Interviewer: The target is the eukaryotic small ribosomal subunit protein uS9: IIMPAKGPLQSVQVFGRKKTATAVAHCKRGNGLIKVNGRPLEMVEPATLQYKLLEPVLLLGKERFAAVDIRVRVKGGGHVAQIYAIRQAISKALVAYYQKYVDEASKKEIKDILIQYDRTLLVADPRRCESKKFGGPGARARYQKSYR

The starting design is an 82-residue minibinder: EEITRFKITIDKEYDDEEDLLDDTIFAIVELIDKYGLKKNTYILAKYKGNKLPKELIDYLQESLKNALENFGADGIKIYFEQ

A model of the two together, with the target as the first chain:
Amino acid sequence: IIMPAKGPLQSVQVFGRKKTATAVAHCKRGNGLIKVNGRPLEMVEPATLQYKLLEPVLLLGKERFAAVDIRVRVKGGGHVAQIYAIRQAISKALVAYYQKYVDEASKKEIKDILIQYDRTLLVADPRRCESKKFGGPGARARYQKSYR
Amino acid sequence: EEITRFKITIDKEYDDEEDLLDDTIFAIVELIDKYGLKKNTYILAKYKGNKLPKELIDYLQESLKNALENFGADGIKIYFEQ
């Protein structure tokens, strides 16, 4: 009671996205498991795009993933957009984990490898879809004030 | 510029705080994308489900801040309360 344990087990939460697809990743200390919506990474459809999901693992090597478990939930968008969101979430999760719980030098090495290969693994594509409307609530948004 | 404020109501009960956290993140990202929200924006996520201990509410607030850090750096402030 007097000296409670500090914080949760080594874990981080991140998200990735592409267009309207959003993927939320939880990275915890573990044994190298990666799951998406409760299924192994190898089972994500469509299989023709599975190689895109494996890119972070193949680029960084299984050694860097061996100490973590990554669980991803994905919603929205189409199949292709979801694949890109998932790959971004996995990449960001490992980088964030290393930054918080390992060291900055190892994190920088990982980040540089990923960015050199494909910047979209870590950074959102600046070519975003433009919003169609301002204001108006999905969930009881408070009014903003904007005059032209 | 003027400050824009949004409130997201989460009107569902959760047995697992990770599921609550996930759904809250999904809702916030969807809101930001739908309305093209940028700096000078405050987003409050209000949970109206089962009563949570204050310690868990604080944990969820910190977890949301960390998970959505990029939006915070861009001037979008995100809050969680019950």

How does it sit?

Designer: Two helices lie against the target's strands. The binder's Leu21, Ile25, Phe26, Val29, Ala67, Leu68 and Phe71 cover a patch that includes the target's Gln13, Phe15, Thr22 and Val24. Around it, the binder's Glu18, Asp19, Asp22, Asp23 and Asp33 form salt bridges with the target's Arg17, Arg71, Arg73 and Lys75. All structures and binding effects here are computed, and none has been tested experimentally.

Interviewer: Is predicted binding lower or higher after mutating the binder's arginine 5 to isoleucine?

Designer: Neither; essentially the same. Arg5 only grazes the target's Tyr143, and isoleucine grazes Tyr143 through Lys145, so there seems little to gain or lose. The pose shifts, but the starting design remains the running best.

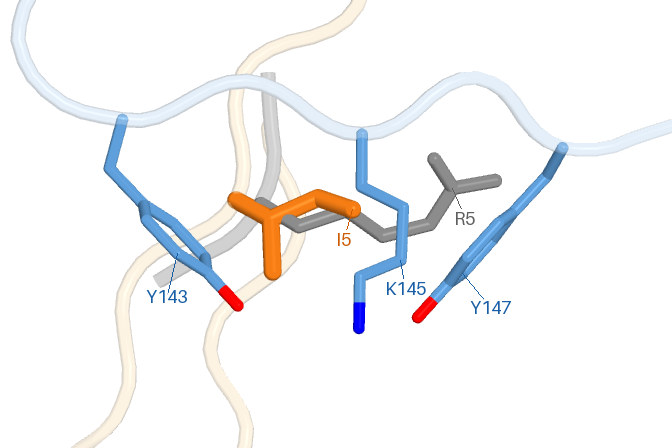
Arginine 5 to isoleucine near the target's Tyr143 and Lys145, with the old binder overlaid on the new pose, the old side chain gray, the new orange and target residues blue. Dashes in these pictures mark polar contacts in a single prediction; the text follows the consensus of the predictions, so the two can differ.

Interviewer: Do threonine 9 to valine and aspartate 33 to glutamate push predicted affinity up or down?

Designer: Neither direction, it seems, so both are dropped. Position 9 has no lasting target contact either way. The longer glutamate keeps the salt bridge to the target's Arg17 and also rests against it, in a shifted pose. Either acid appears to serve.

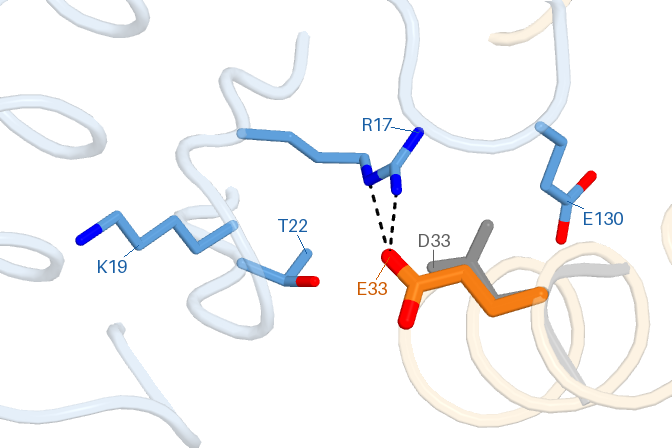
Aspartate 33 to glutamate near the target's Arg17 and Thr22, with the old binder overlaid on the new pose.

Interviewer: Following phenylalanine 71 to tyrosine, how does the binder compare with the running best?

Designer: It is predicted to bind better and becomes the running best. Both rings lie against the target's Phe15 and Arg17, while the pose shifts and the binder's Ile25 and Ala67 reach Phe15. The hydroxyl may suit this partly polar spot, though it shows no hydrogen bond.

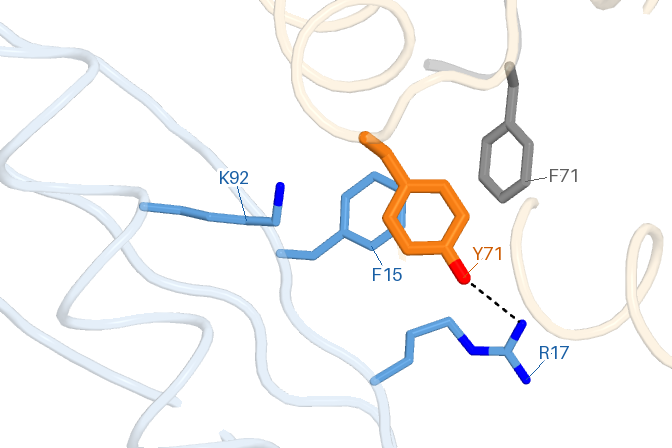
Phenylalanine 71 to tyrosine near the target's Phe15, Arg17 and Lys92, with the old binder overlaid on the new pose.

Interviewer: Is modelled binding lower or higher after valine 29 to methionine with asparagine 50 to tyrosine?

Designer: Much lower, and the pair is discarded. Val29 nestles against the target's Phe15, Arg17 and Thr22, while Asn50 sits in a loop without stable target contact. The variant has no reliable pose. Methionine may be too long for valine's space, but either mutation could be responsible.

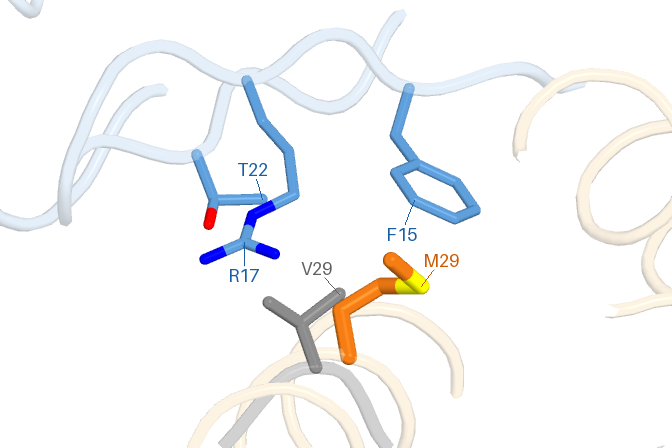
Valine 29 to methionine near the target's Phe15, Arg17 and Thr22, with the variant overlaid on the earlier pose.

Interviewer: I'd welcome your opinion on whether alanine 67 to serine pushes expected affinity up or down.

Designer: Up, and serine is carried forward. It keeps alanine's contact with the target's Phe15 and adds a hydrogen bond to the backbone of Gln13. A small hydroxyl probably satisfies that strand without crowding the neighboring ring.

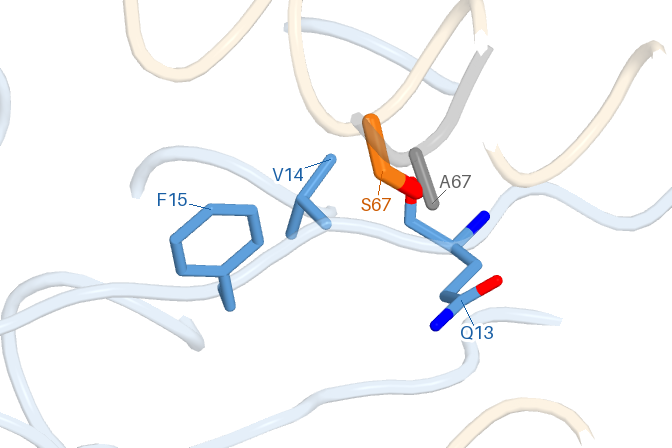
Alanine 67 to serine beside the target's Gln13, Val14 and Phe15.

Interviewer: How does phenylalanine 26 to glutamate compare with the running best?

Designer: It is predicted to bind far worse, so the ring stays. Phe26 spreads across the target's Thr22, Val24, Arg73 and Lys75; with glutamate, the binder cannot be placed with confidence. An acid might seem suited to those basic residues, but their long hydrocarbon stems apparently favor a broad ring.

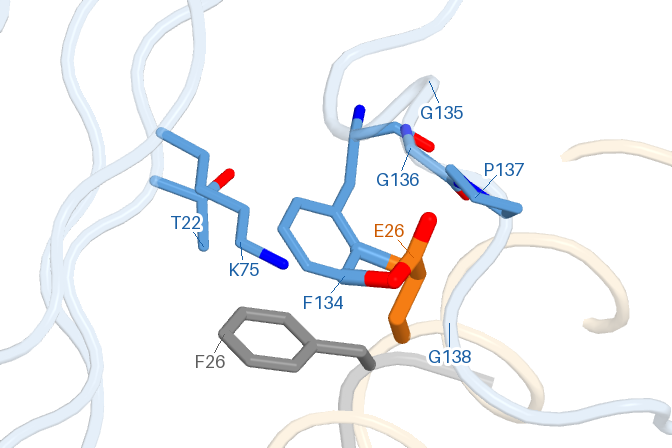
Phenylalanine 26 to glutamate near the target's Thr22 and Lys75.

Interviewer: Is predicted binding lower or higher after isoleucine 10 to leucine and aspartate 15 to glutamate?

Designer: Higher, and both join the running best. Position 10 has no consistent target contact before or after. Position 15 trades a backbone hydrogen bond with the target's Ile2 for a faint touch on Ile1, and the binder's Tyr59 gains contact with the target's Gly7. These contacts don't clearly explain the gain or single out either mutation.

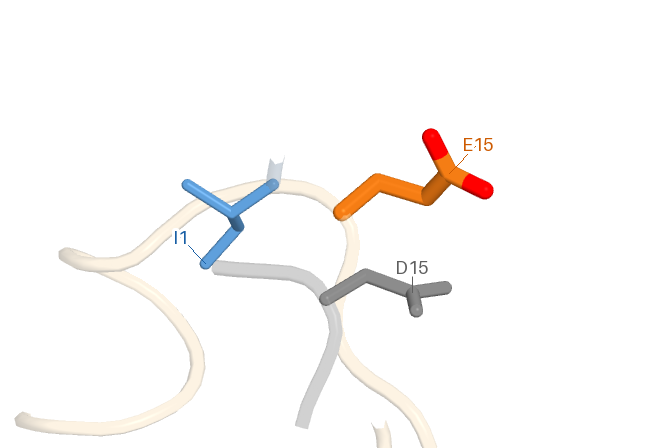
Aspartate 15 to glutamate near the target's Ile1.

Interviewer: Do leucine 31 to alanine and glutamate 55 to phenylalanine move computed affinity up or down?

Designer: Sharply down, leaving no dependable pose, and neither is kept. Leu31 doesn't regularly meet the target, and Glu55 only brushes the target's Ala5. Shrinking leucine might weaken the binder's own packing, or the exposed ring might be unfavorable; the contacts can't say.

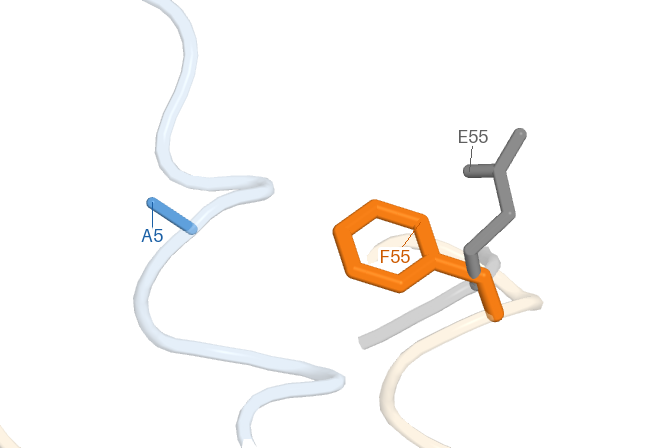
Glutamate 55 to phenylalanine near the target's Ala5.

Interviewer: Following lysine 7 to tyrosine and glutamate 30 to leucine, how does the binder compare?

Designer: It is expected to bind far worse than the running best, which stands. Neither original residue holds a target contact, yet the variant's placement becomes uncertain. Both mutations replace a charge with a more hydrophobic group, but the contacts offer no explanation.

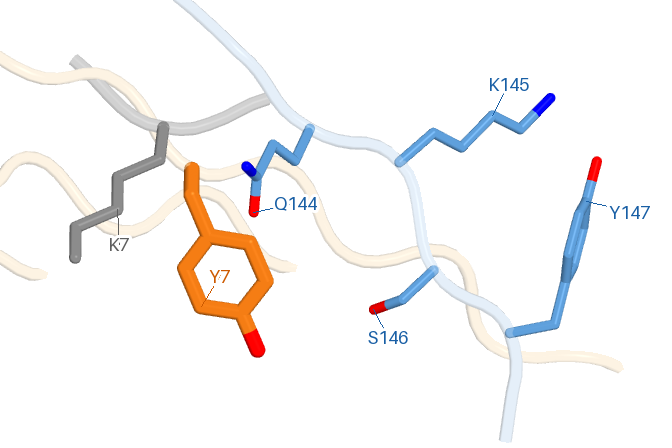
Lysine 7 to tyrosine near the target's Gln144 through Tyr147.

Interviewer: Is modelled binding lower or higher after threonine 4 to lysine and phenylalanine 26 to tyrosine?

Designer: Higher, so both are kept. Position 4 stays out of steady contact. Tyr26 still covers the target's Thr22, Val24 and Lys75, and now hydrogen bonds to the backbone of Arg73. The binder's Pro53 and Leu56 also meet the target's Ala5 and Lys6. A ring with a polar anchor is a plausible reason, though this round doesn't isolate it.

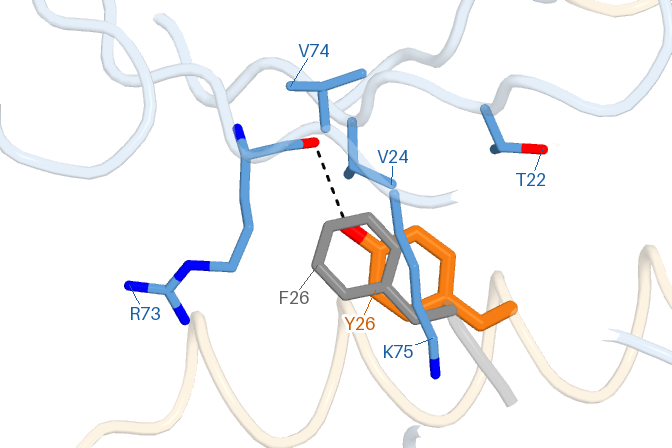
Phenylalanine 26 to tyrosine among the target's Thr22, Val24, Arg73 and Lys75.

Interviewer: Do tyrosine 26 to phenylalanine and tyrosine 71 to aspartate push predicted affinity up or down?

Designer: Down, so both tyrosines stay. Phe26 preserves the packing but loses the backbone hydrogen bond. Asp71 still touches the target's Phe15 and forms salt bridges with Arg17 and Lys92, while some contacts with the target's N-terminal loop vanish. The new charge pairs apparently don't make up for the combined losses.

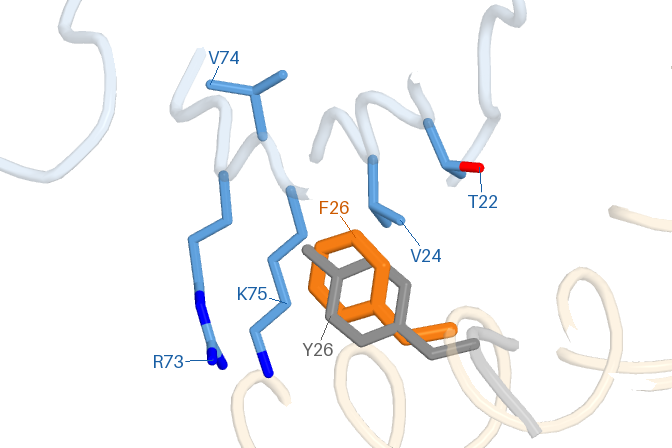
Tyrosine 26 to phenylalanine among the target's Thr22, Val24, Arg73 and Lys75.

Interviewer: How does glutamate 18 to arginine compare with the running best?

Designer: It is predicted to bind better and takes over as the running best. Both side chains rest on the target's His26 and Arg71, but arginine replaces a salt bridge to Arg71 with two positive charges close together. The binder's Asp22 also loses its bridge to the target's Arg73. The contacts don't account for this improvement.

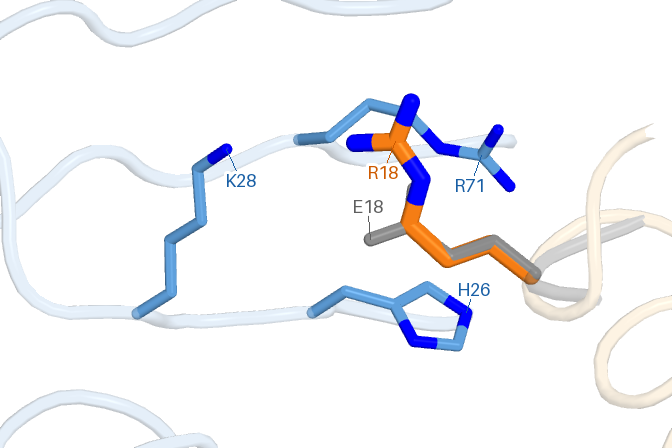
Glutamate 18 to arginine near the target's His26, Lys28 and Arg71.

Interviewer: Is expected binding lower or higher after valine 29 to phenylalanine?

Designer: Much lower, so valine remains. Val29 fits against the target's Phe15 and Arg17, whereas phenylalanine yields no trustworthy pose. Since this mutation comes alone, it gives firmer grounds to infer that the space is too tight for a large side chain.

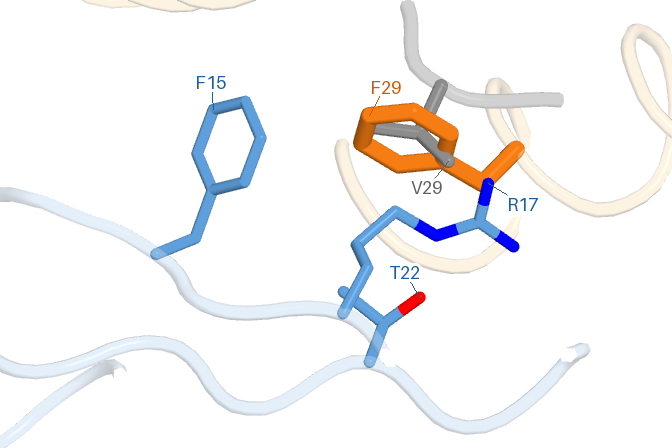
Valine 29 to phenylalanine near the target's Phe15, Arg17 and Thr22.

Interviewer: Do glutamate 17 to asparagine and valine 29 to tryptophan send modelled affinity up or down?

Designer: Far down, with no convincing pose, and both are dropped. Glu17 only skims the target's Met3, Pro4 and Pro8. Tryptophan is bulkier still than phenylalanine, so crowding at the target's Phe15 and Arg17 is the likelier cause, though asparagine may contribute.

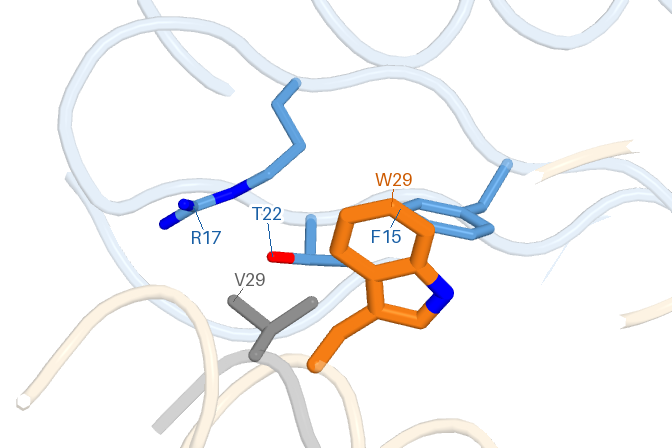
Valine 29 to tryptophan near the target's Phe15, Arg17 and Thr22, with the variant overlaid on the earlier pose.

Interviewer: Following asparagine 70 to isoleucine, how does the binder compare with the running best?

Designer: It is predicted to bind far worse and is set aside. Asn70 touches the target's Val14 and hydrogen bonds to Lys92. Isoleucine keeps only the Val14 contact, the pose shifts, and the binder loses contacts with the target's Met3 and Ala5. The amide probably helps hold the binder in register, which a hydrocarbon cannot do.

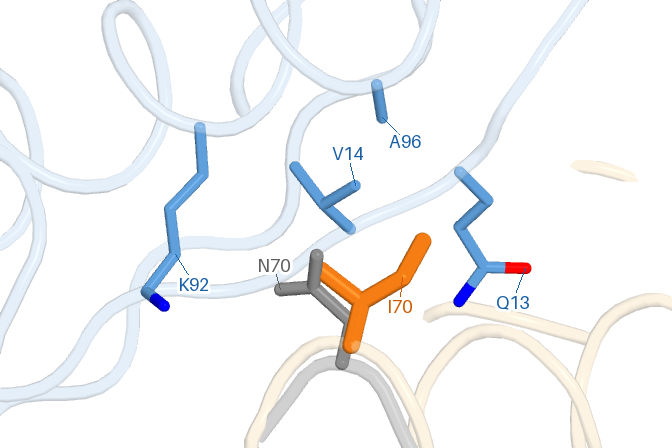
Asparagine 70 to isoleucine near the target's Val14 and Lys92.

Interviewer: Is computed binding lower or higher after leucine 52 to glutamate?

Designer: Lower, so leucine stays. Leu52 lies against the target's Met3, while glutamate merely brushes Ile1 and Ile2. The binder's Pro53, Glu55 and Leu56 also let go of the target's Ala5 and Lys6. A hydrophobic partner for methionine seems to help hold this loop.

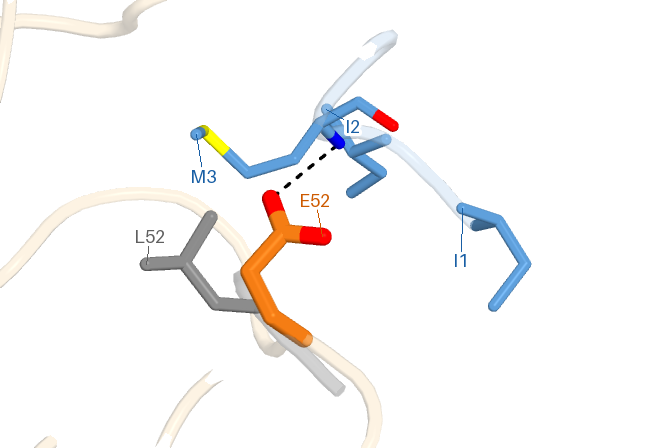
Leucine 52 to glutamate near the target's Ile1, Ile2 and Met3.

Interviewer: Do aspartate 22 to isoleucine and glutamate 55 to tryptophan push predicted affinity up or down?

Designer: Steeply down, with no secure pose, and neither is adopted. Asp22 touches the target's Val24 and Arg73, hydrogen bonds to His26 and forms a salt bridge with Arg71. Isoleucine cannot supply those polar bonds. Glu55 rests on the target's Lys6, and this is another unfavorable pair with a ring at 55, so either mutation could matter.

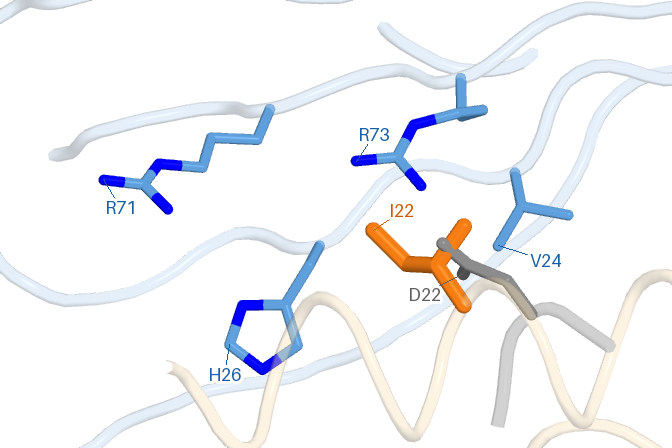
Aspartate 22 to isoleucine among the target's Val24, His26, Arg71 and Arg73.

Interviewer: Which design is best overall?

Designer: The one carrying Lys4, Leu10, Glu15, Arg18, Tyr26, Ser67 and Tyr71. It is predicted to bind far better than the start, with a confidently modelled interface. Its sequence is: EEIKRFKITLDKEYEDERDLLDDTIYAIVELIDKYGLKKNTYILAKYKGNKLPKELIDYLQESLKNSLENYGADGIKIYFEQ

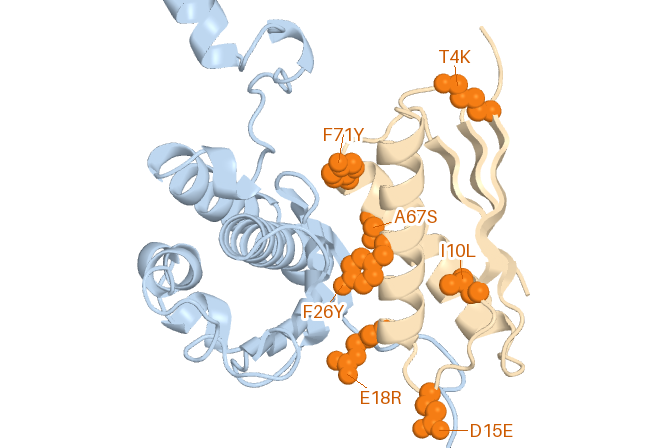
The final complex, with the target pale blue, the binder pale orange and side chains that differ from the start as orange spheres.

Interviewer: What does this target want from a binder?

Designer: The predictions favor close hydrophobic packing over the target's Phe15 and Val24, with polar anchors alongside. On the binder, that means Ile25, Leu68, a compact Val29 and rings at 26 and 71, with tyrosine at both in the best design. Ser67 and Tyr26 hydrogen bond to the target's backbone, and Asn70 to its Lys92.

Around that core, the binder's Asp16, Asp19, Asp22 and Asp33 pair with the target's arginines, although position 18 favors arginine over glutamate. The binder's Leu52, Pro53, Leu56 and Tyr59 hold the target's N-terminal loop.

The predictions disfavor bulk at 29, an acid at 26 or 52, and isoleucine at 70. Replacing Asp22 or Tyr71, or putting a ring at 55, also looks risky, though that evidence comes only from paired mutations.